Client: The target is a type II toxin-antitoxin system VapC family toxin from Eubacteriales: MCLDNNIEIVTSTITVEEYLVFPYASGRMEFADNFKRFIAYINIQVIEIDCEIAEQAAKIRGKFKHFKAMDSLQIAEAKVSKCDMFFTNDKQLKQEKELPCMTMDDL

The starting nanobody, numbered sequentially, is: QVQLQESGGGLVQAGGSLRLSCKASGITLSNYIVTWYRQAPGKERELVALIFPSGRTITVDSVKGRFTISRDNVQNTVYLEMNNLKPEDTAVYYCNAYNPRINREYWGQGTQVTVSS

Modelled complex:
């Protein structure tokens, strides 16, 4: 069963990598399977980092030199996708008032 | 045995208000993503609003500003407060609870909402 097509929830391939580290490091692959089922159930769109996103991330880092590369890439993905909700593993991104972010703690 | 029981539906005139309830037994709703769906005759079931265990909510654009989803953890109940109701809101409203950590999903039987002009 998937959530309705009227809501766009988006995540980064960065988030996929970050979440999958523990299953691979621990051998607990049931967590990877559960993550995959969650992605499918919520109908989360996994967005790759393409040249448009990379350029937007560069603009962000050019203006705000203290942002790290991974932060600026995720911010750029959220902005370019114009999503209703952006799923991230970075709890500090939830504090960005201009980004509608959620994390695993929300689950 | 897990059960979700919707209530609060009925007949209301356009511009009116209703509050739907989804009361659970056998599970703790605050551990579940709880979603209100609706289905009008001859149409596909569609999402209306949802609430995550954290309390974060999403409401679809067609009802944003008119419908509010909320949860009362003491009563183990999720609500859908519906204001400024329109004839197009007429549907059977269903409650769904899903916990992705254990892959468990439950449905209520639905409650009818009818909005007359």
């Amino acid at each position: 069963m998937c959530l309705d097509n009227n809501i766009e929830i988006v995540t980064s391939t960065i988030t996929v990598e970050e979440y999958l580290v523990f299953p691979y490091a621990s051998g607990r692959m049931e967590f990877a399977d559960n993550f995959k089922r969650f992605i499918a159930y919520i109908n989360i769109q996994v967005i790759e980092i393409d040249c448009e996103i990379a350029e937007q991330a560069a603009k962000i880092r050019g203006k705000f030199k203290h942002f790290k590369a991974m932060d600026s890439l995720q911010i750029a993905e959220a902005k370019v996708s114009k999503c209703d909700m952006f799923f991230t593993n970075d709890k500090q991104l939830k504090q960005e008032k201009e980004l509608p972010c959620m994390t695993m703690d929300d689950l | 045995q897990v059960q979700l029981q919707e209530s609060g539906g009925g007949l209301v005139q356009a511009g009116g208000s209703l509050r739907l309830s989804c009361k659970a037994s056998g599970i703790t709703l605050s551990n579940y993503i709880v979603t209100w769906y609706r289905q009008a005759p001859g149409k596909e079931r569609e999402l209306v609003a949802l609430i995550f265990p954290s309390g974060r909510t999403i409401t679809v654009d067609s009802v944003k500003g008119r419908f509010t989803i909320s949860r009362d953890n003491v009563q183990n109940t999720v609500y859908l407060e519906m204001n400024n109701l329109k004839p197009e809101d007429t549907a059977v409203y269903y409650c769904n609870a899903y916990n992705p950590r254990i892959n468990r999903e439950y449905w209520g039987q639905g409650t009818q909402v009818t909005v007359s002009s």

Consultant: Every structure and binding outcome here comes from computation, and nothing has been measured.

Client: The first step is Y98Q, in the binder's CDR3. What happens?

Consultant: It is predicted to bind worse. Y98 rests against target Y41, whereas the glutamine variant has no reliable pose. Losing contact between the aromatic rings may be responsible.

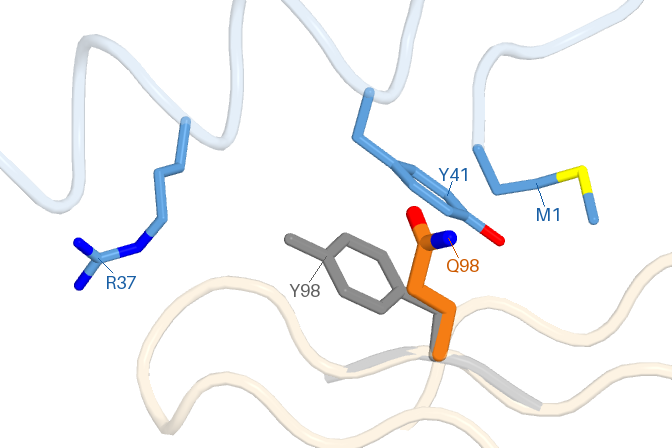
Y98Q on the earlier pose near target M1, R37 and Y41, with the old side chain gray, the new orange and target residues blue. Here and below, any dashes link polar atoms that lie close in one sampled model; only those that persist from model to model count as bonds in the text.

Client: What about P53L, in CDR2?

Consultant: Predicted affinity decreases. P53 lies against target L107, but with leucine the model cannot place the binder confidently, so the cause is unclear.

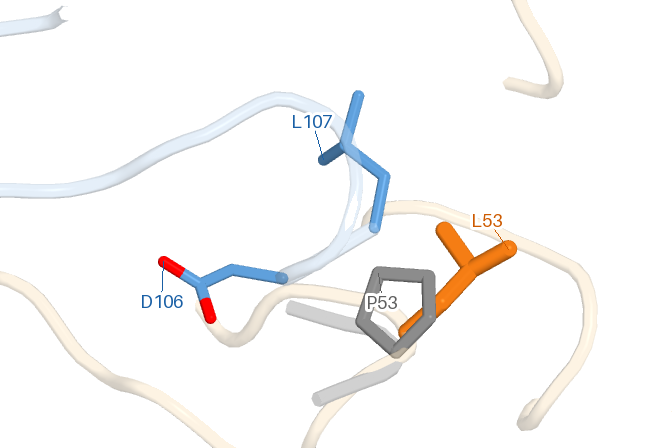
P53L beside target D106 and L107.

Client: And P53T with N103Y in CDR3?

Consultant: Predicted affinity is about unchanged, although the pose differs. T53 hydrogen-bonds to the backbone of target D105 and L107. Binder N103 only grazed target R37, while Y103 meets target Y19, F22, P23 and F31. These contacts bring no net gain, so the starting design stays the baseline.

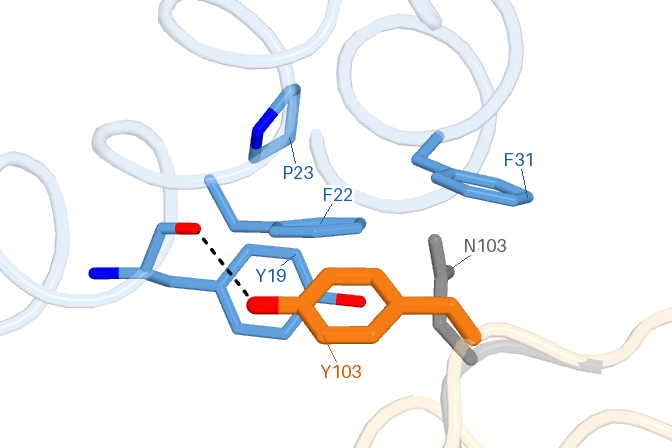
N103Y near target Y19, F22, P23 and F31, with the old binder laid onto the new pose.

Client: How does S54K with P100F fare?

Consultant: The pair is predicted to bind far more tightly, and becomes the baseline. Binder P100 touched only target F38; F100 reaches N34, R37, F38, M104 and L107, and its backbone hydrogen-bonds to R37. K54 keeps serine's backbone bond to target D106 and adds contact with L107. Binder R101 and E105 lose hydrogen bonds, but broader nonpolar packing plausibly outweighs that. This step cannot divide the credit.

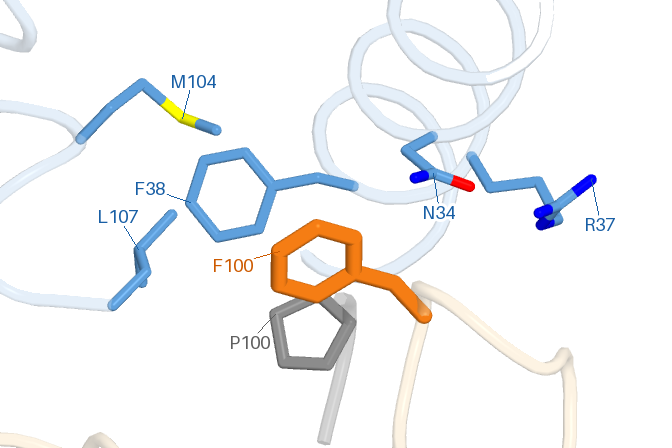
P100F among target N34, R37, F38, M104 and L107.

Client: What does R56I do in CDR2?

Consultant: It is predicted to bind about as well, and is not kept. Arginine touches target M85 and D106 and hydrogen-bonds to the C101 backbone; isoleucine touches M102 and D106. The trade looks even.

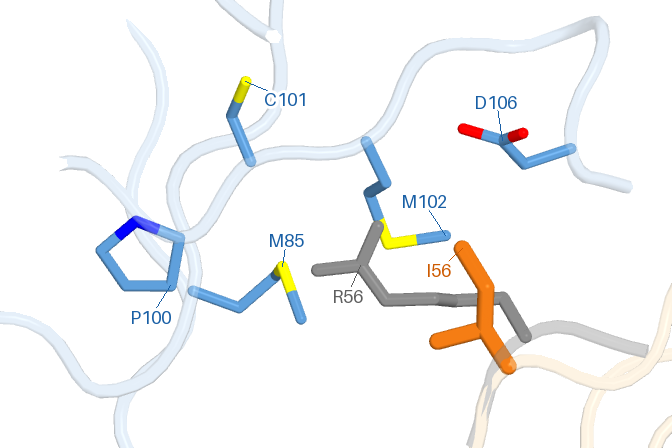
R56I near target M85, P100, C101, M102 and D106.

Client: Suppose we combine I58M in CDR2 with R101K in CDR3?

Consultant: That is predicted to weaken binding. M58 meets the same target residues as isoleucine: I7, I9 and M85. Binder R101 lay against target N34 with a backbone bond to R37, whereas lysine merely brushes N34. The pose shifts, and binder F52 leaves target F38. R101K is the likelier cause, though it is not isolated.

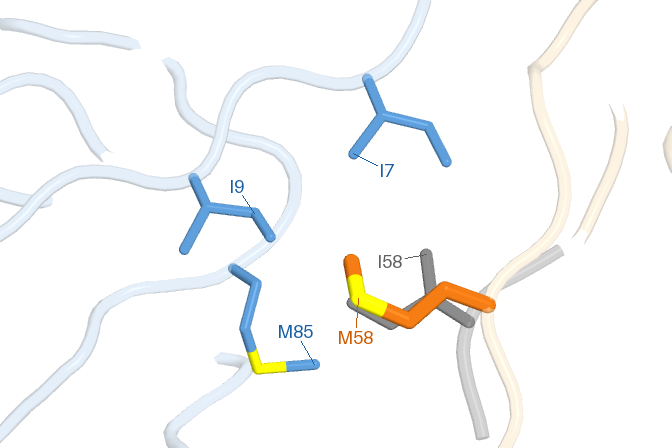
I58M against target I7, I9 and M85.

Client: And R101K with L50E in CDR2?

Consultant: Predicted affinity decreases sharply, and no dependable pose emerges. L50 only skims target L3, but glutamate may put an unwelcome charge beside that nonpolar residue. Replacing binder R101 could add to the cost.

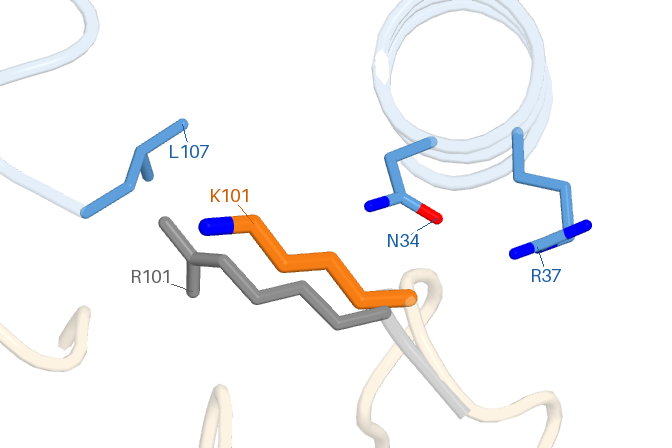
R101K on the earlier pose near target N34, R37 and L107.

Client: What comes of P53M, R56I and I58M together?

Consultant: They are predicted to stabilize the complex, and all enter the baseline. M53 keeps proline's contact with target L107, I56 exchanges target M85 and C101 for M102, and M58 adds target D84 to I7, I9 and M85. A more nonpolar CDR2 may suit this methionine-rich surface, but no single change can claim the gain.

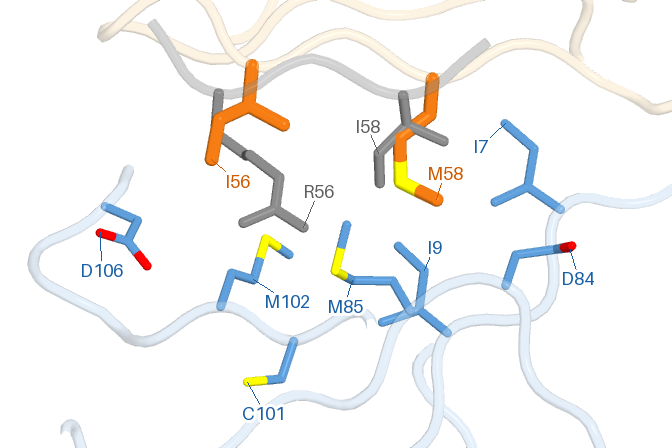
I58M and R56I near target I7, I9, D84, M85, C101, M102 and D106.

Client: How about I56Y, F100Y and N103F?

Consultant: This variant is predicted to bind far worse, with its placement uncertain. In the baseline, I56 meets target M102, F100 sits among F38, M104 and L107, and N103 touches R37. Extra bulk or a buried hydroxyl could interfere, but the changes cannot be separated.

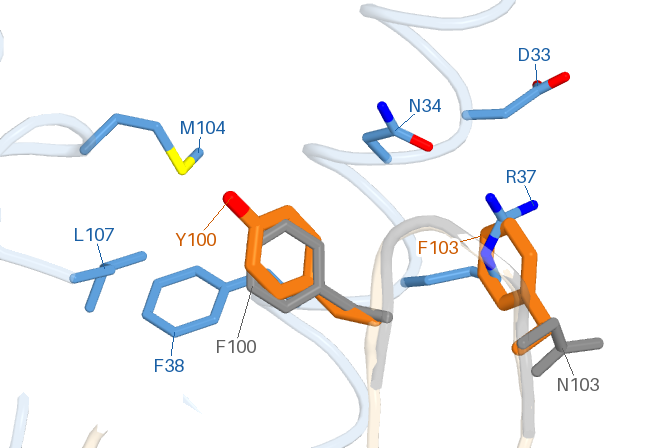
F100Y and N103F on the earlier pose near target D33, N34, R37, F38, M104 and L107.

Client: What if M53P is paired with I56S?

Consultant: The pair is predicted to destabilize the complex greatly. P53 still touches target L107, but S56 has no lasting contact where isoleucine met target M102 and D106. Binder F52 also loses target F38. Since P53 was tolerated alongside I56 earlier, serine's short, polar side chain is the stronger suspect.

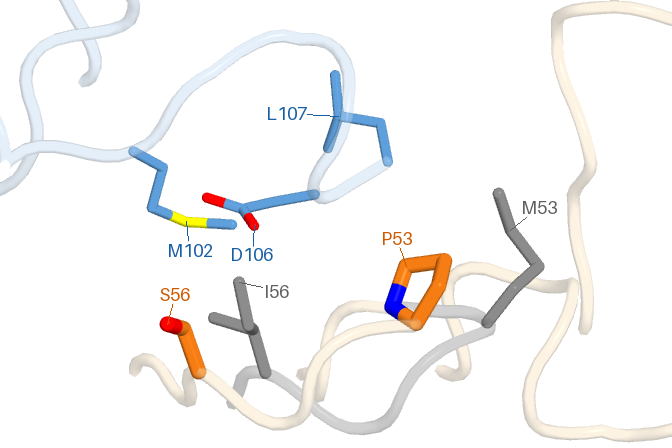
I56S and M53P beside target M102, D106 and L107.

Client: Next, F52L, K54S and M58A, all in CDR2?

Consultant: The result is predicted to bind much more weakly, and its pose is unreliable. Baseline F52 contacts target F38, I42, M102 and L107, K54 meets D105 through L107, and M58 covers I7, I9, D84 and M85. Shrinking all three probably removes too much packing.

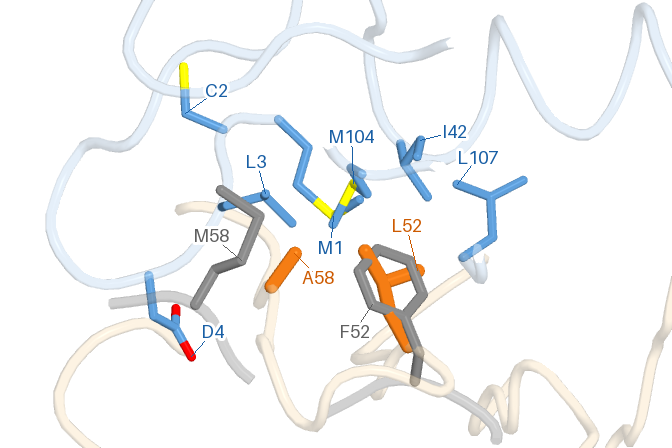
F52L and M58A with target M1, C2, L3, D4, I42, M104 and L107.

Client: And F52P alone?

Consultant: Predicted affinity again decreases steeply, without a convincing pose. Proline probably cannot span the nonpolar target patch that phenylalanine covers, and may also distort the loop.

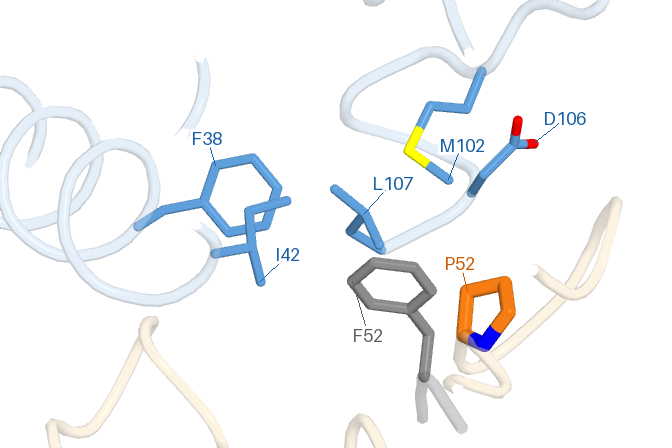
F52P near target F38, I42, M102, D106 and L107.

Client: What about K54S alone?

Consultant: It is predicted to weaken binding greatly. Lysine hydrogen-bonds to the target's D105 backbone and lies along D106 and L107; serine engages only D106. Binder I33, L47 and F52 also lose packing contacts, despite new hydrogen bonds from CDR3. Lysine therefore matters in this baseline, perhaps because its length and positive charge suit the target's acidic tail.

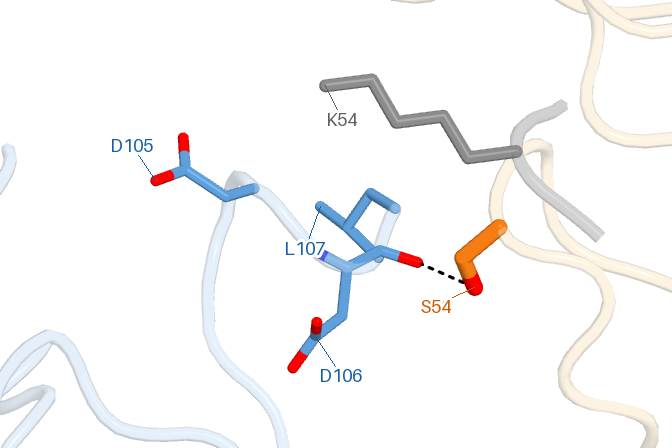
K54S beside target D105, D106 and L107.

Client: How does T35V, in CDR1, turn out?

Consultant: Predicted affinity increases, making this the baseline. Threonine hydrogen-bonds to target Y41, while valine nestles against both Y41 and L3. Binder K54 also gains a backbone bond with target L107. Swapping a hydroxyl for a methyl keeps the shape and apparently suits these nonpolar neighbours.

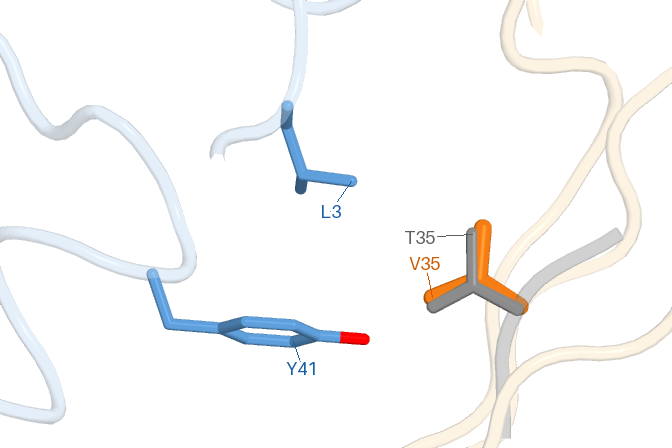
T35V beside target L3 and Y41.

Client: What does F52Y do?

Consultant: It is predicted to bind far worse, and the model settles on no trustworthy pose. The only addition is a hydroxyl, which may find neither room nor a partner among target F38, I42, M102 and L107.

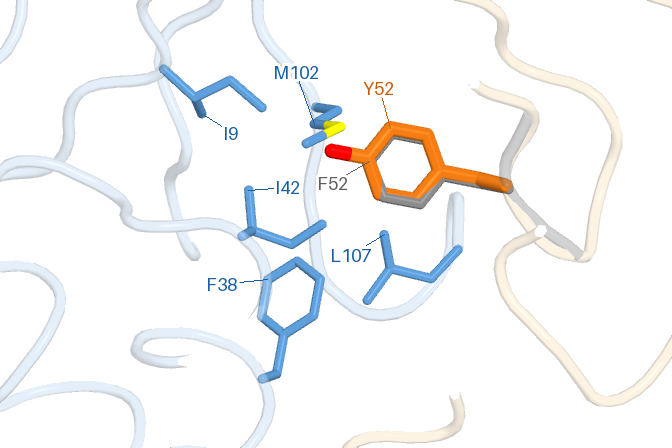
F52Y on the earlier pose near target I9, F38, I42, M102 and L107.

Client: And Y98L?

Consultant: That is predicted to destabilize the complex severely, leaving the pose in doubt. Neither polar glutamine nor nonpolar leucine stands in for tyrosine against target Y41, which suggests that the ring matters.

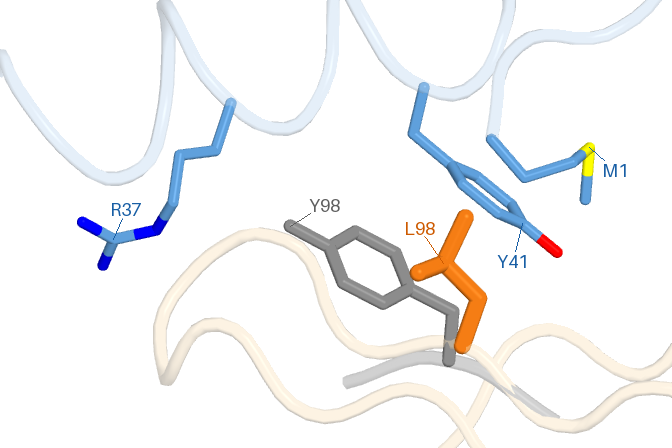
Y98L on the earlier pose near target M1, R37 and Y41.

Client: What about T59S in CDR2, with R101H and N103F?

Consultant: Together they are predicted to bind much more weakly. Position 59 stays marginal, near target I7. H101 loses arginine's backbone bond to target R37 and hardly reaches N34, while F103 moves from R37 to N34. Binder K64 gains a salt bridge with target D84, but CDR2 loses contacts. Losing hold of target R37 may contribute.

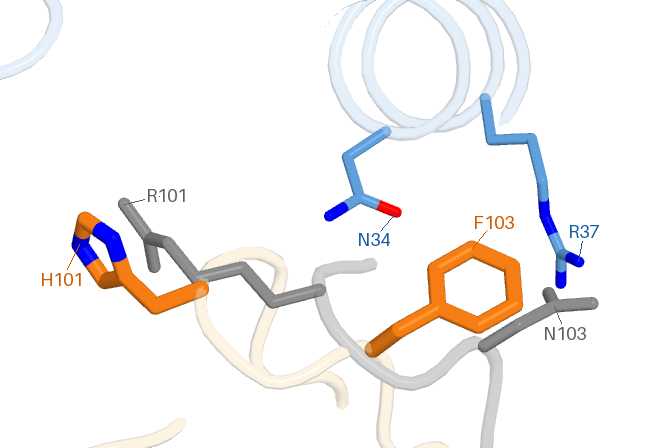
N103F and R101H near target N34 and R37.

Client: And L50T and F52I, with N96G in CDR3?

Consultant: There is a large decrease in predicted affinity, and the pose shifts. T50 engages target Y41 and I42 instead of skimming L3 and I7. However, I52 only brushes target I42 and L107, losing F38 and M102, and G96 gives up asparagine's hydrogen bond to target Y41. Those losses probably outweigh the gain.

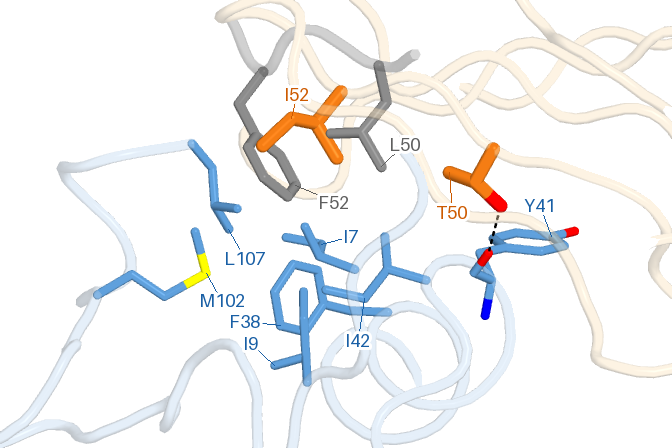
F52I and L50T near target I7, I9, F38, Y41, I42, M102 and L107.

Client: Which design comes out best overall?

Consultant: The one carrying T35V, P53M, S54K, R56I, I58M and P100F. It has a confidently modelled interface and is predicted to bind far better than the start: QVQLQESGGGLVQAGGSLRLSCKASGITLSNYIVVWYRQAPGKERELVALIFMKGITMTVDSVKGRFTISRDNVQNTVYLEMNNLKPEDTAVYYCNAYNFRINREYWGQGTQVTVSS

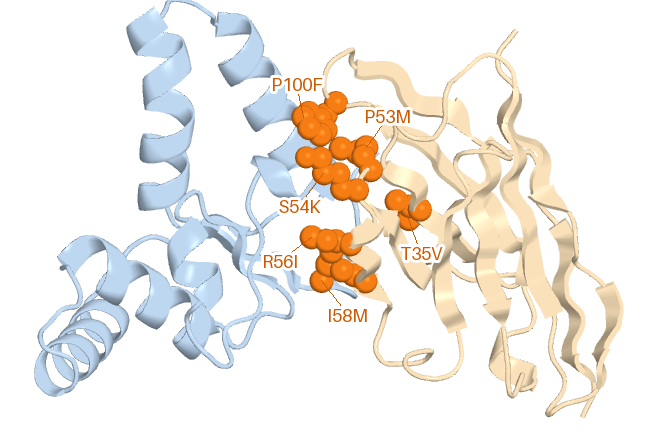
The final complex, with the target pale blue, the binder pale orange and side chains that differ from the start as orange spheres.

Client: So what does this target want from a binder?

Consultant: The predictions favor covering its nonpolar patch of F38, I42, M102, M104 and L107 with binder F52 and F100. Around target Y41, they favor an aromatic ring at binder 98 and a small nonpolar residue at 35, with binder N96 supplying a hydrogen bond. Along the target's acidic tail, they favor lysine at binder 54. Binder M53, I56 and M58 help as a group, and R101 is best retained near target N34 and R37, though it never changes alone.

They disfavor replacing binder F52, even with tyrosine, removing the ring at 98, leucine at 53 and serine at 54. Serine at 56 and glutamate at 50 also look risky, on evidence from combined changes only.